# Mutating a minibinder against FabG

The target is 3-oxoacyl-[acyl-carrier-protein] reductase FabG.

Target sequence: MTEAAARSERGVALVTGGARRIGRAICLKLAQAGFDVAIHHHASGDDARTLADEIGGLGRRACLLQADLTDEARVRALIPAAVEALGPVSVLVNNASVFEDDRIGALTRDSWDLHLDTNLRAPIVLAEALAAQAVEGAVVNLLDQKVLKPDPRFFSYSLSRNGLWWATQTLAQALAPGIRVNGVGPGPTLPSIHQTPEEFAAEARATLLETPGSPEAVAEAVLWLIDARMVTGQMIAVDGGQHLAWRTPDIQE

Starting binder sequence: MEKKYPFDVAEEIIKDYPEDFGGSEPIAVEVLPDDKIRITYKKGKKKLKPIVKADKKTGEYEILKIE

In silico complex, binder last:
Amino acid sequence: MTEAAARSERGVALVTGGARRIGRAICLKLAQAGFDVAIHHHASGDDARTLADEIGGLGRRACLLQADLTDEARVRALIPAAVEALGPVSVLVNNASVFEDDRIGALTRDSWDLHLDTNLRAPIVLAEALAAQAVEGAVVNLLDQKVLKPDPRFFSYSLSRNGLWWATQTLAQALAPGIRVNGVGPGPTLPSIHQTPEEFAAEARATLLETPGSPEAVAEAVLWLIDARMVTGQMIAVDGGQHLAWRTPDIQE
Amino acid sequence: MEKKYPFDVAEEIIKDYPEDFGGSEPIAVEVLPDDKIRITYKKGKKKLKPIVKADKKTGEYEILKIE
């Protein structure tokens, strides 16, 4: 494989929340697959630069984009900025998210707006901006296994993830045939800010496969969906079967 | 007051060179070999893309050229 072929192989991918955790693994997987990567972050500039250096070591280009995803003007500017730095963007991975607990009886405008702006509105605005380039492409939305098995905790967060699942399907309809749109629903992958290590381990052991996922397993599913030319409007749960848990108190054995 | 490299360098350039970069916004930073970055600044419809050599620990920088 020549140096020129490697540089032009796959195009440019924008990954939101790309500097850490699952986003970092996705960026690395895409770079290894031949993409140049636009790394979006809000407040993780040092991690983003370290990741960009690592991508450079793989022979790919990287750029850094900083934005608060609740600021819609900044969100609308992300695809144009990536294009200015690296060229046309063919892949969008909506990975950035916020995850705060709120409950019926104690919902606030702030937690509602935070989840809907960051987890739902920004991904949709970015998908529109991707489509406005009039190039063929793919969108992968990071969802949550909770989309497949609701519960009343984390109410507006869960609403935002269900909204994005609905939008994954309807964006797939609206943007066909040029752009495919799919989702990945992780389960317990890395501890959240709301968990002790013990709570995370217990959650992971309670899945059907009895083990946590990994950022790498999520990244593999993302890349698979980018390459799966007959797949649009679908979601793959990478959750160890968490959403299929069935041993409830009413089942007596 | 945690530095958020490389956008802290981009903001410092605006402060240090207001004649050239005043009123502009850094919108992207491309990472280049040899500790260089290309910063894209936008001011209305105009764009400036200085190539900068920057120490990620200190934030000290040198503008090498503007594209």

All structures and binding outcomes described here are computed predictions, and none is a measurement.

## K to N at position 49

Mutating the binder from K to N at position 49 is predicted to destabilize the complex severely. In the starting design, which is the first parent, K49 lies against target E84, forms a salt bridge with it and hydrogen-bonds to its backbone. Asparagine is shorter and neutral, so it probably cannot replace these interactions, though the variant cannot be placed reliably enough to tell.

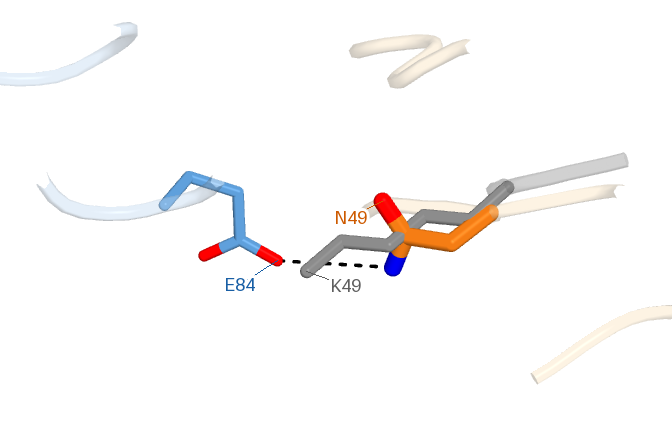
K to N at position 49 beside target E84, with the old side chain in gray, the new one in orange and the target in blue. Only one of the repeated predictions is pictured each time, with dashes for its possible hydrogen bonds; a bond that most other predictions lack is treated as absent in the text.

## V to I at position 29

With V to I at position 29, predicted affinity is essentially unchanged, and the parent is kept. Both residues form a backbone hydrogen bond with the backbone of target L64. That bond needs no side-chain atoms, which may explain why another beta-branched, strand-favoring residue serves equally well.

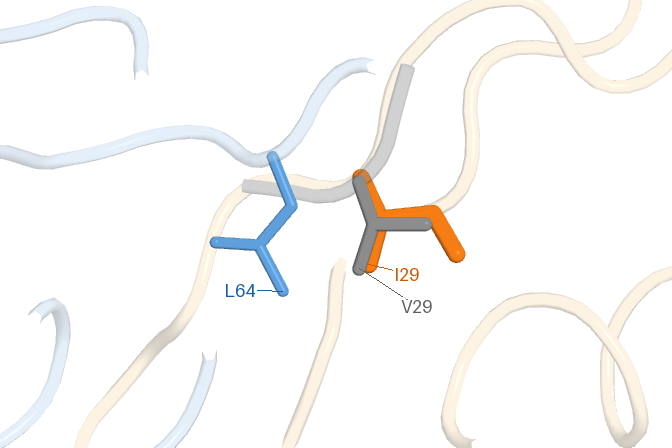
V to I at position 29, with target L64.

## F to I at position 7

Changing F to I at position 7 makes the design far less likely to bind, by the model. F7, on the binder's first helix, rests against target L64, L65 and Q66, whereas the variant's placement is uncertain. Isoleucine is also hydrophobic, so the loss suggests that this patch needs the reach and broad face of the ring.

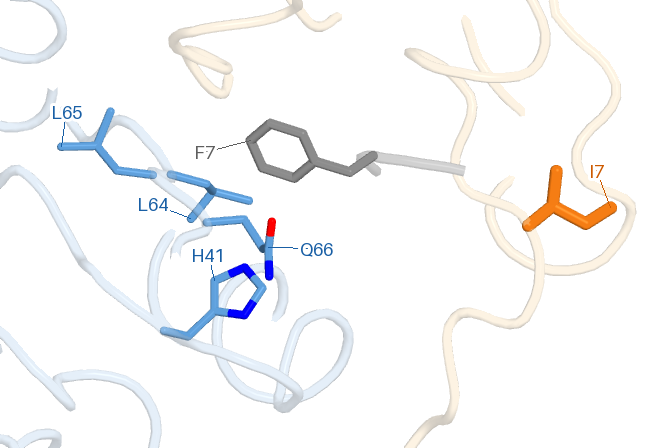
F to I at position 7, with the variant overlaid on the parent's pose beside target H41, L64, L65 and Q66.

## E to Y at position 30

Predicted affinity falls sharply with E to Y at position 30. The parent's E30, on the first strand, sits against target L86, between two binder residues that hydrogen-bond to the target backbone. A bulky ring might disturb this pairing, but there is no trustworthy pose in which to check.

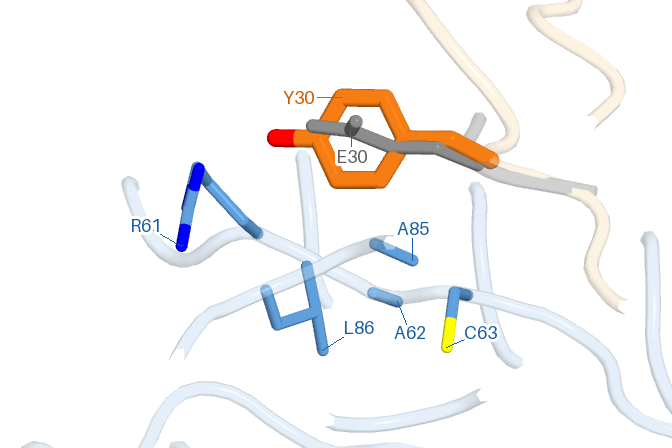
E to Y at position 30, with the variant overlaid on the parent's pose beside target R61, A62, C63, A85 and L86.

## E to D at position 25, V to M at position 29, K to L at position 49

Together, E to D at position 25, V to M at position 29 and K to L at position 49 are predicted to destabilize the complex greatly. The parent residues contact target R74, L64 and E84, respectively, and the variant has no dependable binding mode. Losing the charge of binder K49 is again a plausible cause, but the three effects cannot be separated.

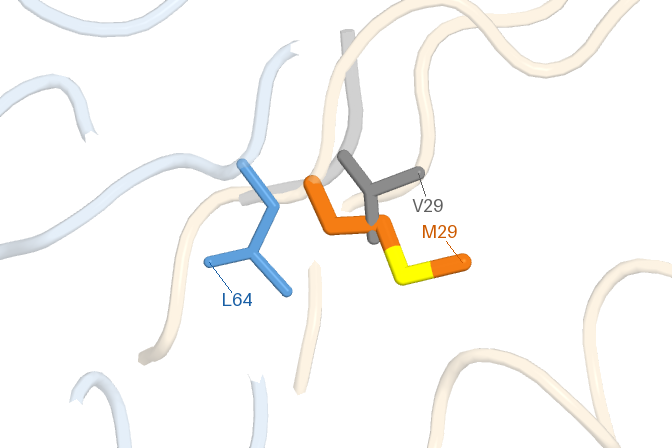
V to M at position 29, with target L64.

## P to E at position 6

The mutation P to E at position 6 is predicted to stabilize the complex. P6, in the binder's first helix, contacts target L64. Glutamate keeps that contact, lies against target R49 and forms a salt bridge with it. Adding a charge pair without giving up existing packing probably explains the gain. This variant becomes the parent.

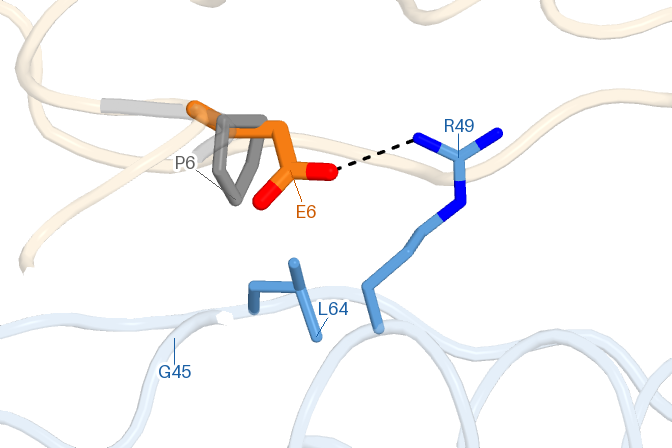
P to E at position 6, with target G45, R49 and L64.

## P to D at position 33

With P to D at position 33, predicted affinity falls steeply. P33, on the binder's first strand, has no persistent target contact. The new aspartate grazes target R49, and binder D34 gains a backbone hydrogen bond to that arginine. These contacts do not explain the loss; proline's rigidity may help hold the local shape.

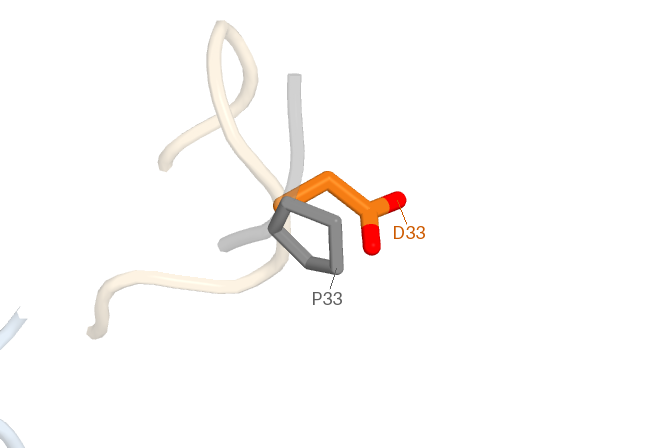
P to D at position 33, with no target residue near enough to draw.

## M to S at position 1, E to K at position 2, E to D at position 25

A variant combining M to S at position 1, E to K at position 2 and E to D at position 25 is less likely to bind, by the model. Binder position 1 loses a faint contact with target A43, while position 2 keeps one. Binder D25 still forms the salt bridge with target R74. Such small differences identify no clear cause.

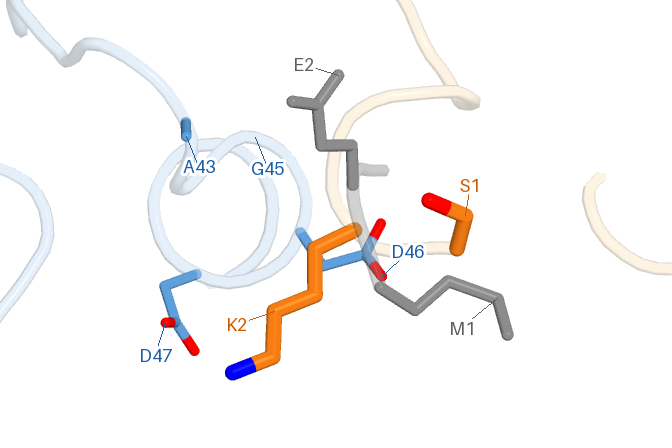
E to K at position 2 and M to S at position 1, with the parent overlaid on the new pose beside target A43, G45, D46 and D47.

## V to I at position 29, alongside E6

In the parent carrying E6, V to I at position 29 again leaves predicted affinity about level and is not adopted. The backbone bond to target L64 persists. A salt bridge between binder E30 and target R61 disappears, which suggests that this pair contributes little.

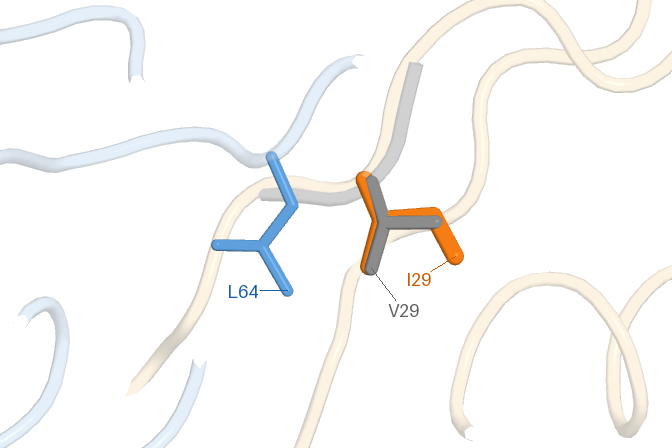
V to I at position 29, next to target L64.

## F to A at position 7

The change from F to A at position 7 is predicted to destabilize the complex strongly. The model finds no convincing placement for this variant. Alanine's methyl group probably cannot cover target L64, L65 and Q66 as the ring does, in line with the isoleucine result.

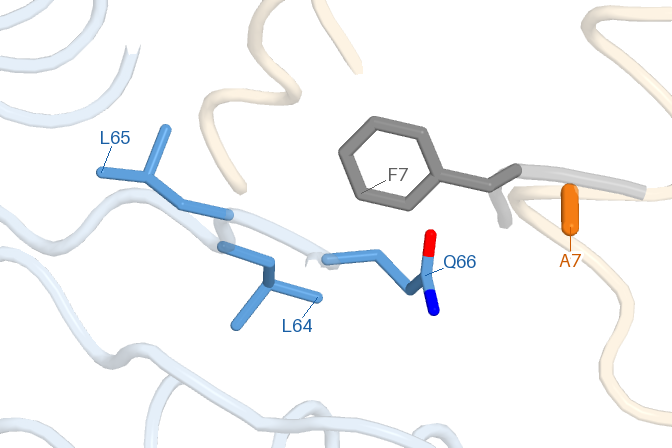
F to A at position 7, with target L64, L65 and Q66.

## I to T at position 27

Predicted affinity falls a long way with I to T at position 27. On the binder's first strand, I27 nestles against target A81, whereas threonine only skims target A81 and L65. Threonine keeps the beta branch but is smaller and more polar, so it is probably a poor partner for this nonpolar spot.

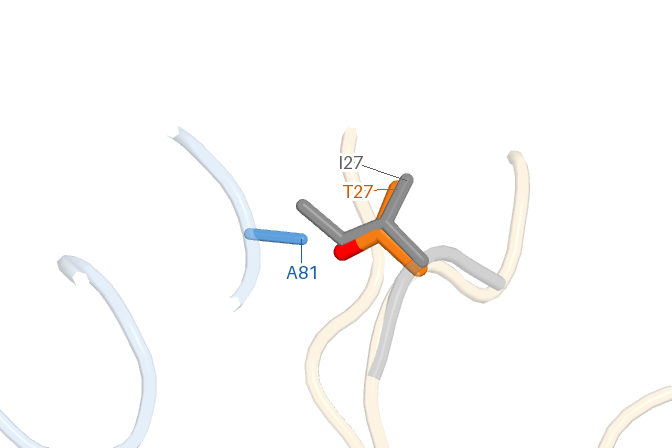
I to T at position 27, with target A81.

## K to S at position 3, K to G at position 4, F to D at position 7

By the model, the design is much less likely to bind with K to S at position 3, K to G at position 4 and F to D at position 7. In the parent's opening loop, K3 makes a backbone hydrogen bond with target G45 and a salt bridge with target D46, while K4 leans on target Q66. The variant's pose is unresolved. Removing the binder's F7 ring could suffice, but the loop mutations may also contribute.

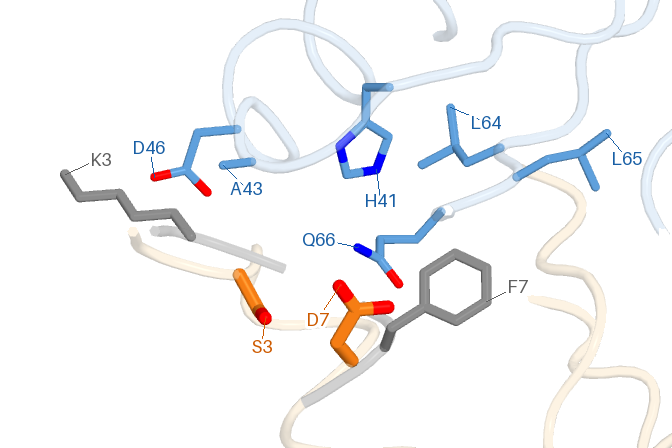
F to D at position 7 and K to S at position 3, with target H41, A43, D46, L64, L65 and Q66.

## V to I at position 29, K to I at position 47, A to Y at position 54

When V to I at position 29, K to I at position 47 and A to Y at position 54 are combined, predicted affinity rises. Binder I29 keeps the backbone bond to target L64. On the binder's third strand, I47 stays against target E84 but gives up lysine's salt bridge, and Y54 brushes target R49 where alanine had no lasting contact. Elsewhere, binder T40 comes against target E84, and binder E30 loses its bridge to target R61.

Since I29 alone is neutral, the gain plausibly involves position 47, position 54 or the combination, but no variant isolates it. All three mutations pass into the new parent.

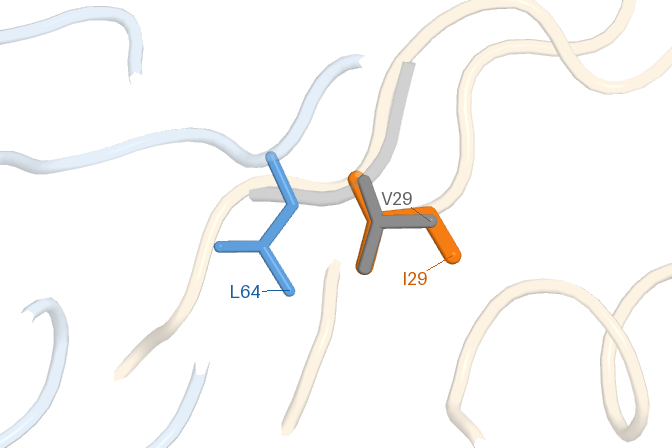
V to I at position 29, shown with target L64.

## F to E at position 7

Mutating F to E at position 7 is predicted to destabilize the complex. Glutamate hydrogen-bonds to target H41, but the ring's contacts with target L64, L65 and Q66 vanish, as does the contact of binder E6 with L64. Near target R61, binder E30 regains its salt bridge and binder R38 brings a like charge close. The new polar contacts apparently do not repay the lost packing.

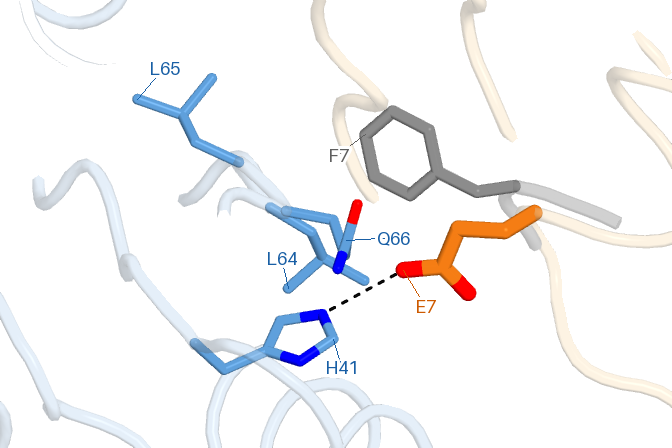
F to E at position 7, with target H41, L64, L65 and Q66.

## T to V at position 40

With T to V at position 40, the design is more likely to bind, by the model. This residue on the binder's second strand shifts its contact from target E84 to A85. Valine has a methyl in place of threonine's hydroxyl, which probably suits the nonpolar alanine.

Binder K49 also stops lying against target E84, though their salt bridge remains. Binder E30 pairs with target R61 again, with binder R38 close by, but that also occurs in the previous variant and so is unlikely to explain the gain alone. The V40 variant becomes the parent.

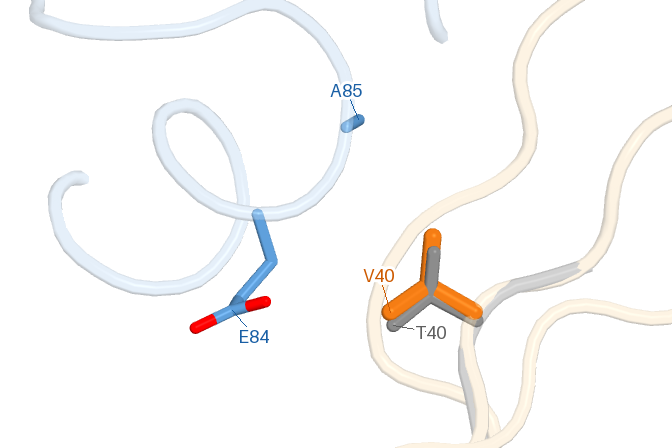
T to V at position 40, with target E84 and A85.

## Y to K at position 5

Predicted affinity holds roughly steady with Y to K at position 5, so the parent stays. In the binder's opening loop, Y5 lies over target G45 and D46 and hydrogen-bonds to D46. Lysine forms a salt bridge with that aspartate instead, while binder K3 loses its own and binder Y54 settles against target R49. The gains and losses appear to cancel.

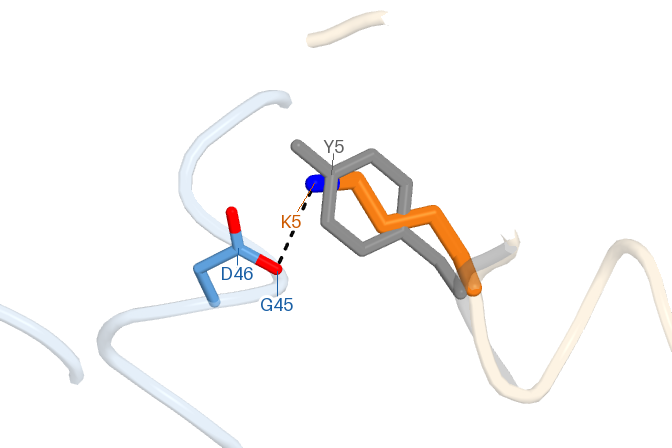
Y to K at position 5, with target G45 and D46.

## What the predictions favor against FabG

The best design carries P to E at position 6, V to I at position 29, T to V at position 40, K to I at position 47 and A to Y at position 54. Its predicted affinity is far above that of the start, and its interface is modelled with confidence.

Final binder sequence: MEKKYEFDVAEEIIKDYPEDFGGSEPIAIEVLPDDKIRIVYKKGKKILKPIVKYDKKTGEYEILKIE

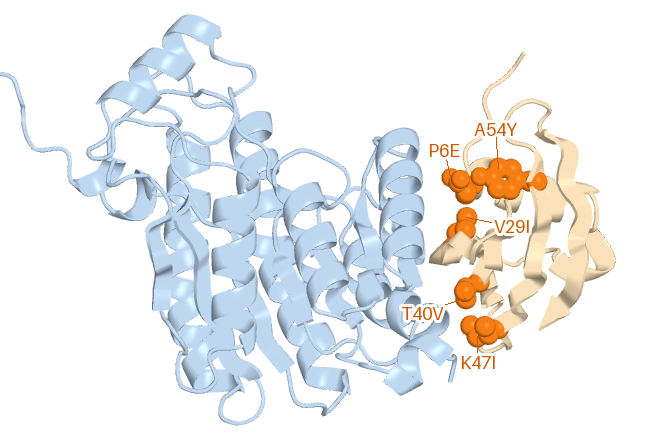
The whole final complex, with the target in pale blue, the binder in pale orange and side chains that differ from the start as orange spheres.

The predictions favor a binder strand whose positions 29 and 31 hydrogen-bond to the backbone of target L64 and A62, with either valine or isoleucine at 29. Around it, they favor nonpolar packing: phenylalanine at position 7 against target L64, L65 and Q66, isoleucine at 27 against target A81, and valine at 40 against target A85.

Complementary charges complete the modelled interface, with binder E6 paired to target R49, binder K49 to target E84 and binder E25 to target R74. Binder I47 and Y54 are supported only as part of a group, and position 5 accepts tyrosine or lysine.

The predictions argue against replacing the ring at position 7 with a smaller or acidic side chain, putting a small polar residue at 27, or removing the lysine at 49. They also disfavor tyrosine at 30 and aspartate in place of the binder's P33, even though that proline makes no lasting contact with the target.